# A nanobody against a TfoX C-terminal domain

The starting design is a 126-residue nanobody that sits against a helical surface of a TfoX C-terminal domain-containing protein from Corallincola. All structures and binding verdicts here are computed, and no experiment supports them.

Target sequence: MPARKNSQAWDEIAALPNLGTVSAKMLLAAGIASLTELQALGAVRCFLRVEQQLLKPPSLNLLYALEGALVNTHWCTVKREMGGQLILELDAARQALKA

Starting nanobody: QVQLQESGGGLVQAGGSLTLSCAVSGLTFGIPTLGWFRQAPGKEREFVAAISWSGGITYYTDSVKGRFTISRDNAKNTVFLQMNSLKPEDTAVYYCAALRAEYDSSRGVYRFYLYWGQGTQVTVSS

A model of the two together, with the target as the first chain:
């Protein structure tokens, strides 16, 4: 659901590190409206939900940005230090969904 | 218990090639996602390559694209890393990694289980 006149919902996400209005709207459309929800789901599951909403897969940079928002770290640092582990986690999560 | 065993490391001249392999045994879960990491002396462990459980999708760090090829044999739970056009900067201990996810429905999140091998040394001389 896109942001309503109450911009508080997507404004909260858009104010997080690495995230802005574009990514916040994608997350809202995937049913993720708050930091609490982002924390509960984790970066990988949020990425997968956004992926299901798009005609094309989102960039892996979104995955790094989501993790960075959760750990208060710039997405470039996340990509360099955690990116390999996040890629493995993303692939493993896709396999678990098909089981 | 899950064990990962790397092999194929050694000393090679710059421009040369090596093939690493990693056998996964002791599995109590399905087909894992497999990957390679490396750690040079005094540096953090870094991602090299990963391959999807199906083998259809591969990922590489930028510095190895076009030179390294990851592949897997799911019947043997083995992953391979073909390393071509080796450079001295590729010198490192190479680690195999296996990762499995389980969905925790009670908490609504994934739980990730990461397993590492002991590593195999690759040394590229100039």
């Amino acid at each position: 659901m896109p942001a309503r006149k109450n911009s508080q919902a997507w404004d909260e996400i858009a104010a997080l590190p690495n995230l802005g209005t574009v990514s916040a709207k994608m997350l809202l459309a995937a049913g993720i409206a708050s930091l609490t929800e982002l924390q509960a789901l984790g970066a990988v599951r949020c990425f997968l939900r956004v992926e299901q909403q798009l005609l094309k897969p989102p960039s892996l940079n979104l995955l790094y940005a989501l993790e960075g928002a959760l750990v208060n770290t710039h997405w470039c640092t996340v990509k360099r230090e955690m990116g390999g582990q996040l890629i493995l986690e993303l692939d493993a999560a896709r396999q678990a969904l098909k089981a | 218990q899950v064990q990962l065993q790397e092999s194929g490391g050694g000393l090679v001249q710059a421009g040369g090639s090596l093939t690493l392999s990693c056998a996964v045994s002791g599995l109590t879960f399905g087909i894992p996602t497999l990957g390679w990491f490396r750690q040079a002396p005094g540096k953090e462990r870094e991602f090299v390559a990963a391959i999807s459980w199906s083998g259809g999708i591969t990922y590489y760090t930028d510095s190895v694209k076009g030179r390294f090829t990851i592949s897997r044999d799911n019947a043997k739970n083995t992953v391979f890393l073909q390393m071509n056009s080796l450079k001295p900067e590729d010198t490192a201990v190479y680690y195999c990694a296996a990762l499995r996810a389980e969905y925790d429905s009670s908490r609504g999140v994934y739980r990730f289980y990461l397993y590492w091998g002991q590593g195999t040394q690759v040394t590229v001389s100039s």

Residues are numbered sequentially along each chain, not by an antibody scheme. The nanobody's framework residues Phe37 and Phe47 cover the target around Gly84. Its Ile31 and Thr33 in CDR1 and Trp53 in CDR2 supply hydrogen bonds along the target's stretch from Asp91 to Gln95. In CDR3, Tyr110 lies against the target's Arg45, Ala96 and Leu97, and Phe112 against its Val44 and Glu89.

Each round makes one replacement in the incumbent, the best nanobody so far, and is judged against it.

## Phe112→Val

Q: If Phe112→Val goes into the binder, is the predicted complex more or less stable?

A: Far less stable, so the starting design stays. The phenylalanine ring spans the target's Val44 and Glu89, whereas valine cannot be placed reliably. It is probably too short to bridge them.

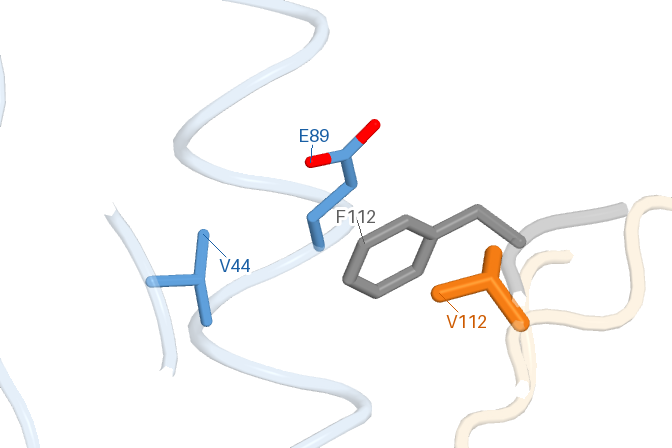
Phe112→Val, with the old side chain in gray, the new one in orange, and the target's Val44 and Glu89 in blue. Only one of the repeated predictions is pictured each time, with dashes for its possible hydrogen bonds; the text goes by what most predictions agree on, which may be fewer bonds.

## Ala101→Ser

Q: What is Ala101→Ser predicted to do to binding?

A: Likely diminish it, so alanine stays. Alanine rests on the target's Ala92, which serine only grazes. The backbone hydrogen bonds of binder Ile31 and Trp53 disappear, and binder Glu44 nears the like-charged target Glu81. A hydroxyl may suit this nonpolar spot poorly.

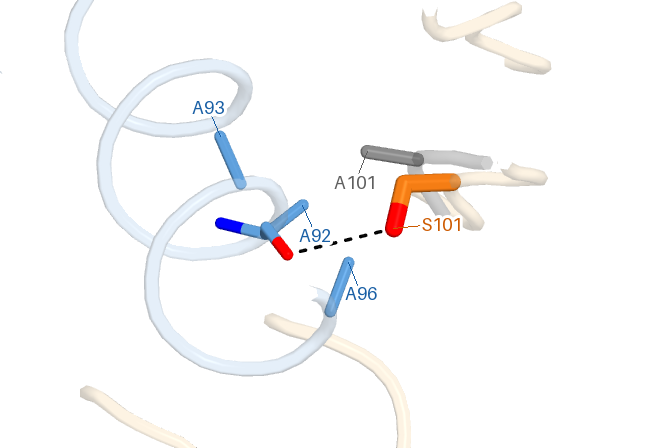
Ala101→Ser with the target's Ala92, Ala93 and Ala96.

## Ile51→Arg

Q: Does Ile51→Arg compromise predicted binding relative to the incumbent?

A: Yes, it does, and it is dropped. Isoleucine only brushes the target's Asp91, and arginine's position is uncertain, so the contacts do not explain the decline.

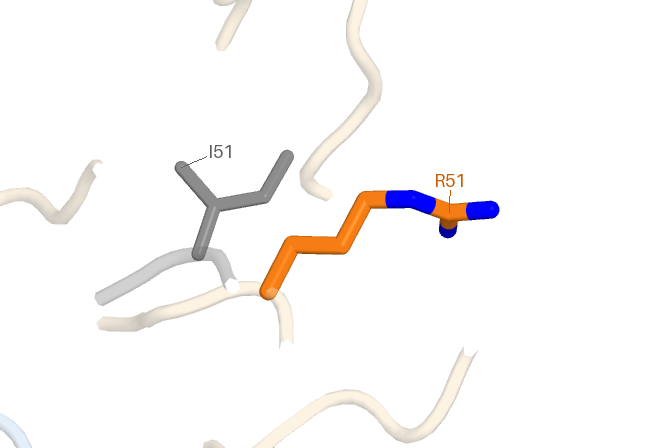
Ile51→Arg, with no target residue near enough to be drawn.

## Tyr110→Phe

Q: Does the Tyr110→Phe variant enhance modelled binding?

A: Yes, and it becomes the incumbent. The ring keeps the target's Arg45 and Leu97 and trades Ala96 for Leu48 and Ala93, although binder Phe47 leaves target Ile87. Losing the hydroxyl plausibly lets the ring settle into a largely hydrophobic pocket.

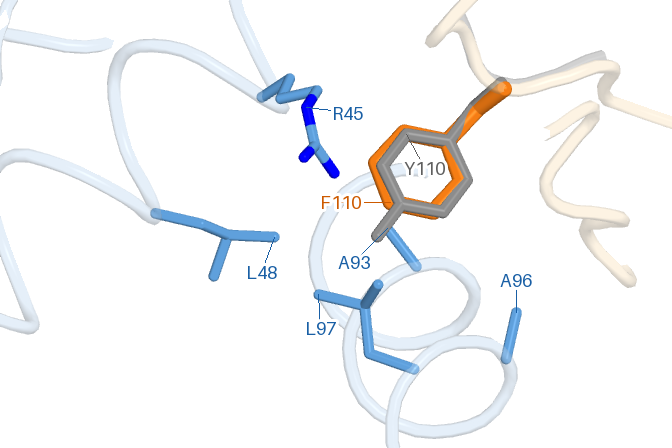
Tyr110→Phe with the target's Arg45, Leu48, Ala93, Ala96 and Leu97.

## Ala101→Pro

Q: Is Ala101→Pro expected to make this binder stickier?

A: No, less sticky, so alanine remains. Proline reaches the target's Ala96 as well as Ala92, and binder Tyr59 gains a hydrogen bond to target Arg94. However, binder Trp53 and Phe110 lose some packing, which suggests that the rigid ring shifts the fit elsewhere.

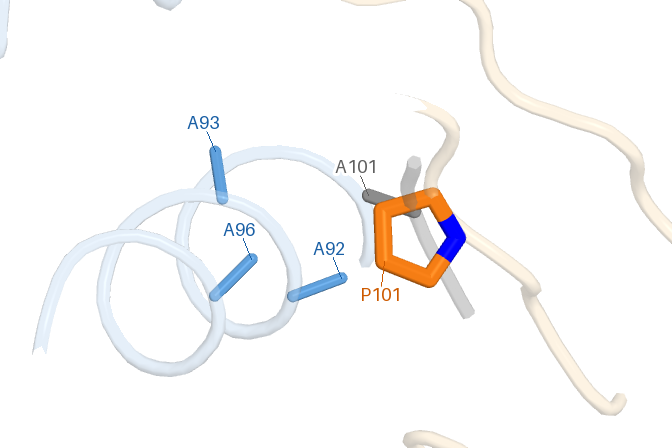
Ala101→Pro with the target's Ala92, Ala93 and Ala96.

## Gly108→Asp

Q: If we introduce Gly108→Asp, should we expect the binder to improve?

A: Yes, improvement is expected, and Asp108 joins Phe110 in the incumbent. Glycine only skims the target's Leu41 and Arg45, while aspartate lies against Arg45 and forms salt bridges with it and Arg49. This charge pairing appears to outweigh binder Tyr103 losing its hold on target Arg45.

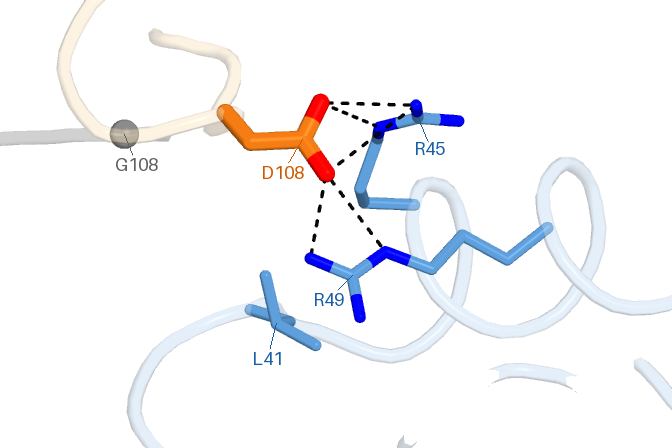
Gly108→Asp with the target's Leu41, Arg45 and Arg49.

## Trp53→Thr

Q: With Trp53→Thr in the binder, is the computed complex more or less stable?

A: About equally stable, so tryptophan stays. Threonine gives up packing against the target's Asp91 and Lys98 but keeps the backbone hydrogen bond to Asp91. It also hydrogen-bonds to target Gln95, as binder Ile31 stops doing so. The gains and losses seem to cancel.

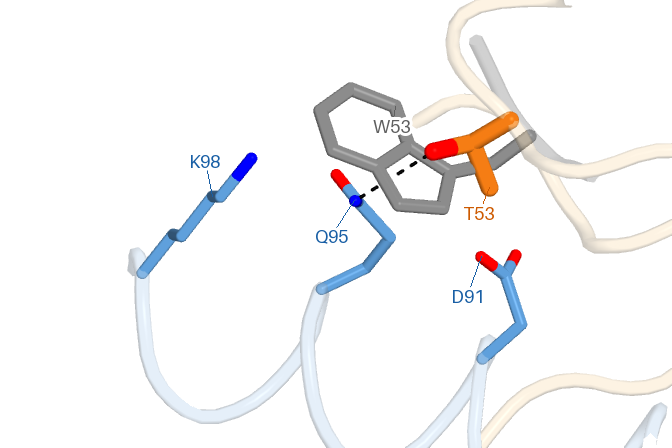
Trp53→Thr with the target's Asp91, Gln95 and Lys98.

## Gly35→Asp

Q: What is the expected effect of Gly35→Asp on binding?

A: It likely diminishes it greatly, and glycine is retained. Glycine hardly reaches the target's Leu88, while aspartate presses against it. Burying a carboxylate beside leucine probably strips away its water without offering a polar partner.

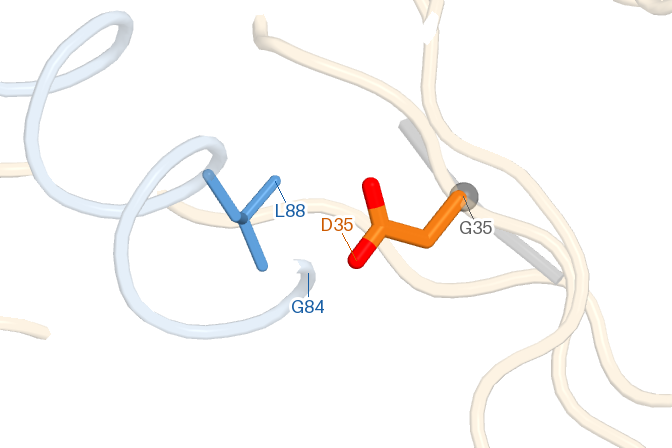
Gly35→Asp with the target's Gly84 and Leu88.

## Asp108→Tyr

Q: Does Asp108→Tyr compromise modelled binding?

A: Yes, it compromises it, so aspartate stays. The salt bridges to the target's Arg45 and Arg49 vanish, and tyrosine finds no lasting contact. Binder Tyr103 regains its hydrogen bond to target Arg45, apparently too little to compensate, while binder Ala50, Val109 and Phe112 lose some packing.

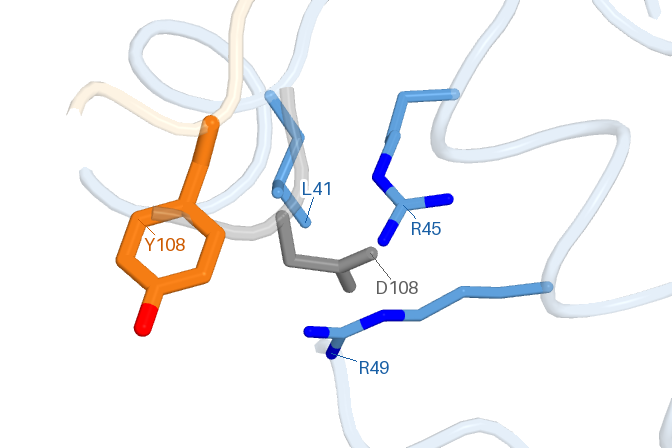
Asp108→Tyr with the target's Leu41, Arg45 and Arg49.

## Val109→Tyr

Q: Does the Val109→Tyr variant enhance binding?

A: No, predicted binding is essentially unaltered, and valine stays. Valine leans on the target's Leu41, while tyrosine merely brushes its Ala40. Elsewhere, binder Phe47 recovers target Ile87 and binder Ala50 leaves target Leu88, perhaps an even trade.

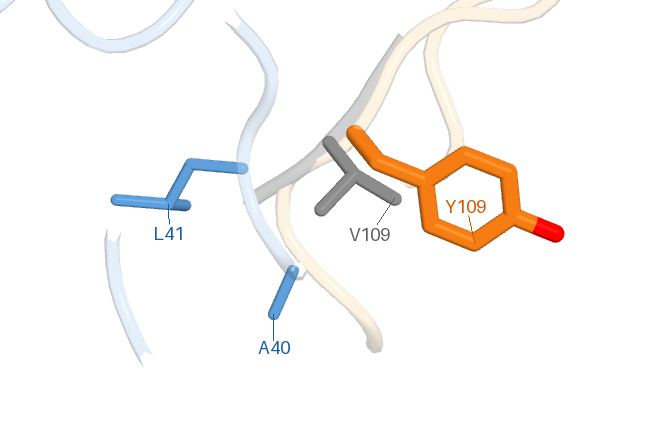
Val109→Tyr with the target's Ala40 and Leu41.

## Phe112→Ile

Q: Does Phe112→Ile make this binder stickier to the target?

A: No, it is predicted to be far less sticky and is discarded. Phenylalanine touches the target's Val44, Glu89 and Ala93, but isoleucine keeps only Glu89. As with valine, hydrophobicity seems insufficient without the ring's reach and shape.

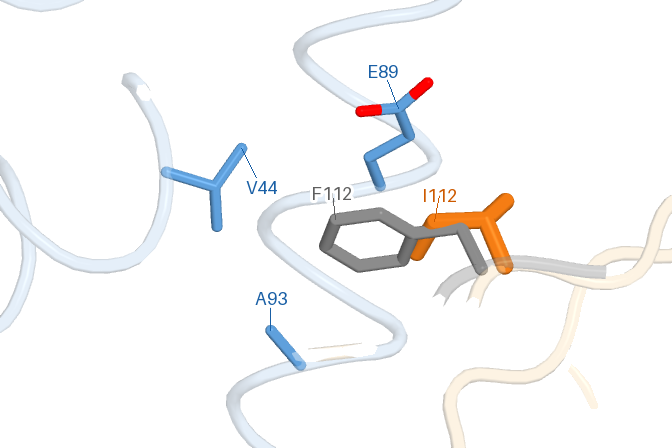
Phe112→Ile with the target's Val44, Glu89 and Ala93.

## Phe110→Glu

Q: If we introduce Phe110→Glu, should we expect an improvement?

A: No, expect a steep decline, so phenylalanine stays. Glutamate forms a salt bridge with the target's Arg45 and still meets Ala93, but loses Leu48 and Leu97. Binder Asp108 also loses its packing against target Arg45. The new ion pair apparently cannot repay the lost hydrophobic contact.

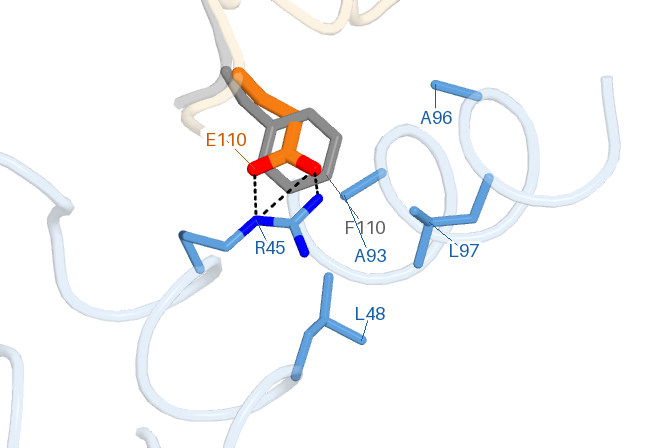
Phe110→Glu with the target's Arg45, Leu48, Ala93, Ala96 and Leu97.

## Ala101→Met

Q: If Ala101→Met goes in, is the modelled complex more or less stable?

A: Much less stable, and the incumbent stands. Methionine extends from the target's Ala92 to Ala96, and binder Leu114 meets target Gln85. Yet binder Trp53 loses packing against target Asp91 and Lys98, and binder Val109 leaves target Leu41. The longer side chain may prop the surfaces apart.

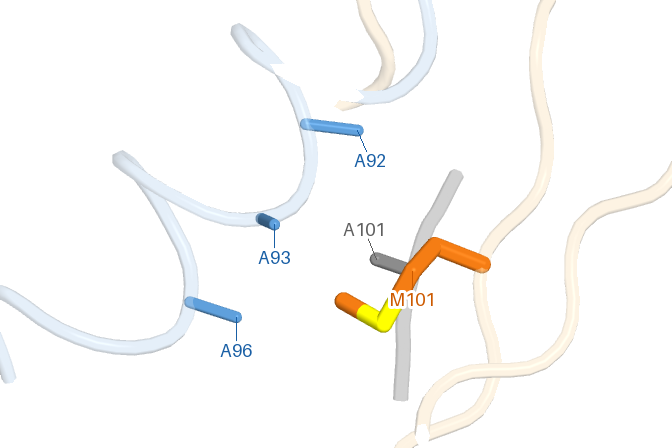
Ala101→Met with the target's Ala92, Ala93 and Ala96.

## Asp108→Trp

Q: What is Asp108→Trp predicted to do to binding?

A: Likely diminish it sharply, so aspartate remains. Tryptophan makes only glancing contact with the target's Arg45 and Arg49, where aspartate forms salt bridges. Together with the tyrosine result, this suggests that the site rewards negative charge over bulk.

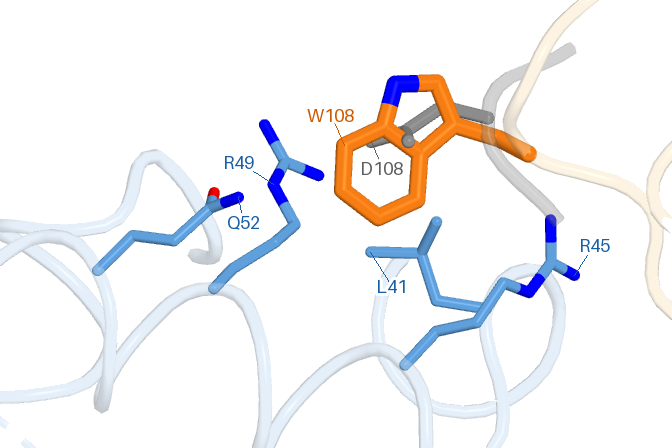
Asp108→Trp with the target's Leu41, Arg45, Arg49 and Gln52.

## Gly30→Arg

Q: Does Gly30→Arg compromise computed binding relative to the incumbent?

A: No, it roughly matches the incumbent, which is kept. Glycine and arginine alike scarcely reach the target's Gln95, so the added charge seems to have little to act on.

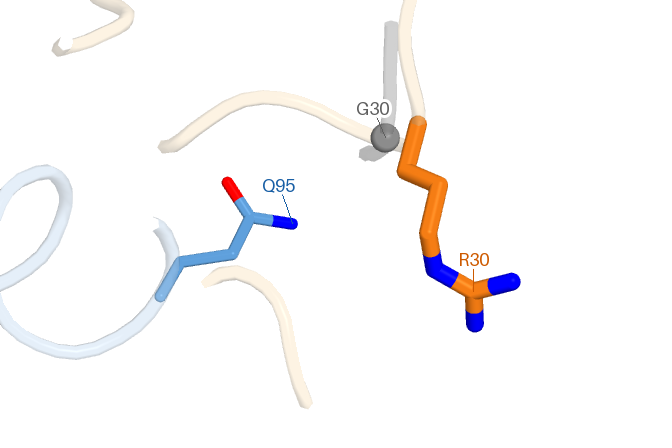
Gly30→Arg with the target's Gln95.

## Val109→Ile

Q: Does the Val109→Ile variant enhance predicted binding?

A: No, it is about the same, and valine stays. Both branched side chains rest against the target's Leu41, and the extra carbon finds no new partner.

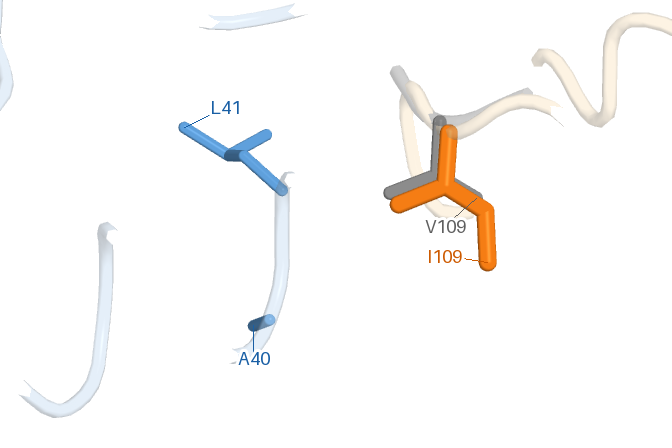
Val109→Ile with the target's Ala40 and Leu41.

## Thr33→Ile

Q: Is Thr33→Ile expected to make the nanobody stickier?

A: No, less sticky, so threonine is kept. Isoleucine preserves packing against the target's Leu88 and Asp91 but cannot make threonine's hydrogen bonds to Asp91 and the Ala92 backbone. Binder Ile31 and Trp53 lose their backbone hydrogen bonds too, suggesting that the hydroxyl steadies a wider network.

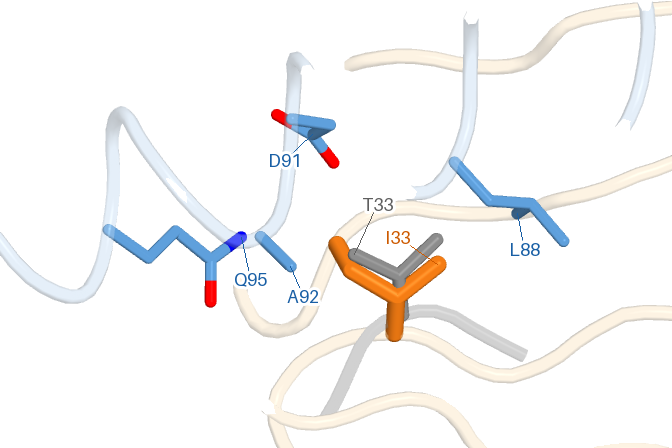
Thr33→Ile with the target's Leu88, Asp91, Ala92 and Gln95.

## Arg100→Gln

Q: If we introduce Arg100→Gln, should we expect the binder to improve?

A: Yes, improvement is expected, and Gln100 enters the incumbent. Both side chains only graze the target's Ala92, so direct contact does not explain it. Binder Tyr103, Phe110 and Leu114 gain packing against target Ala96, Val44 and Gln85 respectively, while binder Ala50 leaves target Leu88. CDR3 may be seating itself better.

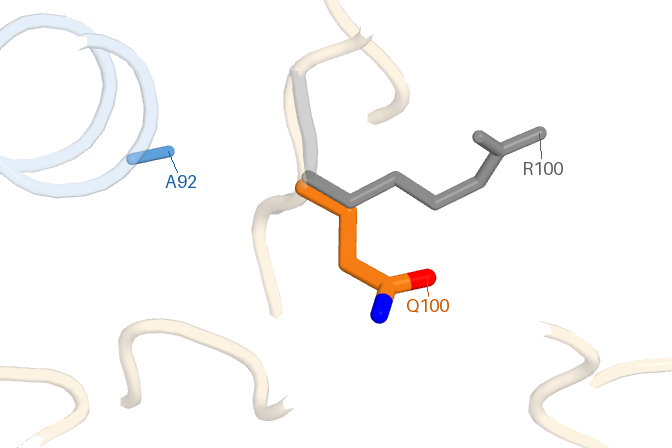
Arg100→Gln with the target's Ala92.

## Ala97→Tyr

Q: With Ala97→Tyr in the binder, is the predicted complex more or less stable?

A: Far less stable, so alanine stays. Tyrosine presses on the target's Leu88, which alanine hardly reaches, and binder Ala50 and Leu99 gain contact. However, binder Phe37 and Leu114 part from target Gly84 and Gln85, so the large ring probably crowds this patch.

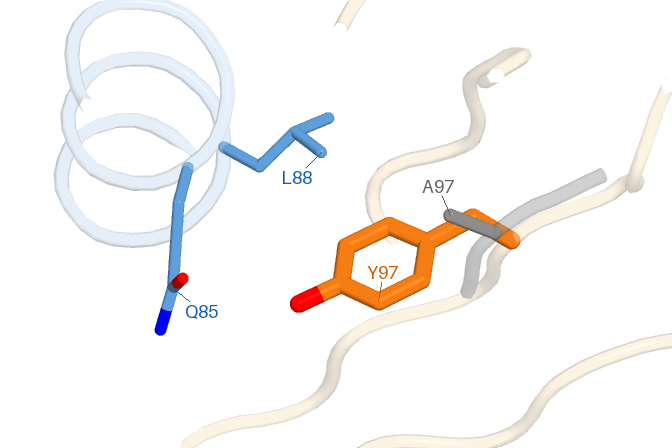
Ala97→Tyr with the target's Gln85 and Leu88.

## Tyr110→Phe/Gly108→Asp/Arg100→Gln

The best design overall carries these three replacements. It is predicted to bind far better than the starting nanobody, and its interface is modelled with confidence.

Final nanobody: QVQLQESGGGLVQAGGSLTLSCAVSGLTFGIPTLGWFRQAPGKEREFVAAISWSGGITYYTDSVKGRFTISRDNAKNTVFLQMNSLKPEDTAVYYCAALQAEYDSSRDVFRFYLYWGQGTQVTVSS

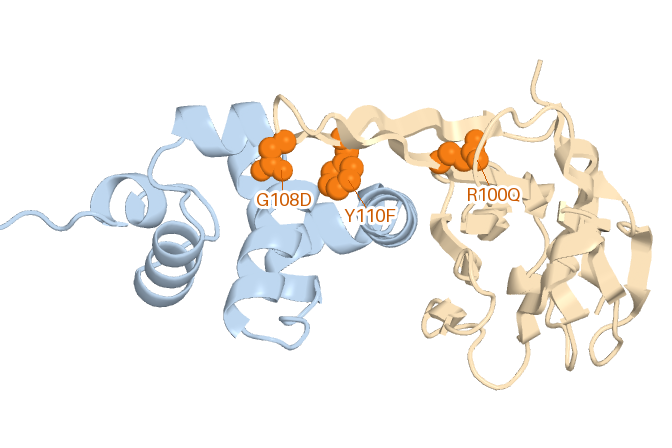
The whole final complex, with the target in pale blue, the binder in pale orange and the side chains that differ from the start as orange spheres.

## What this target wants from a binder

The predictions favor a CDR3 that combines aromatic packing with a well-placed negative charge. Phenylalanine at binder position 110 fills the site lined by the target's Val44, Arg45, Leu48, Ala93, Ala96 and Leu97, where tyrosine does less well and glutamate far worse. Position 112 also favors phenylalanine, far above valine or isoleucine. The charge belongs at binder position 108, where aspartate pairs with the target's Arg45 and Arg49 and large aromatics are poor substitutes.

Along the target helix bearing Leu88 and Asp91, the predictions favor a hydrogen-bonding threonine at binder position 33 and small residues at Gly35, Ala97 and Ala101. Every enlargement tried at those small positions lowers predicted binding, even when it adds contact. Glutamine is preferred to arginine at binder position 100, probably for indirect reasons, and isoleucine to arginine at 51, for reasons that remain unclear. Binder positions 30, 53 and 109 tolerate the replacements tried without benefit.

Overall, the predictions favor keeping charge out of the hydrophobic patches, avoiding bulk where the surfaces already meet, and preserving the polar contacts with the target's Asp91, Arg45 and Arg49.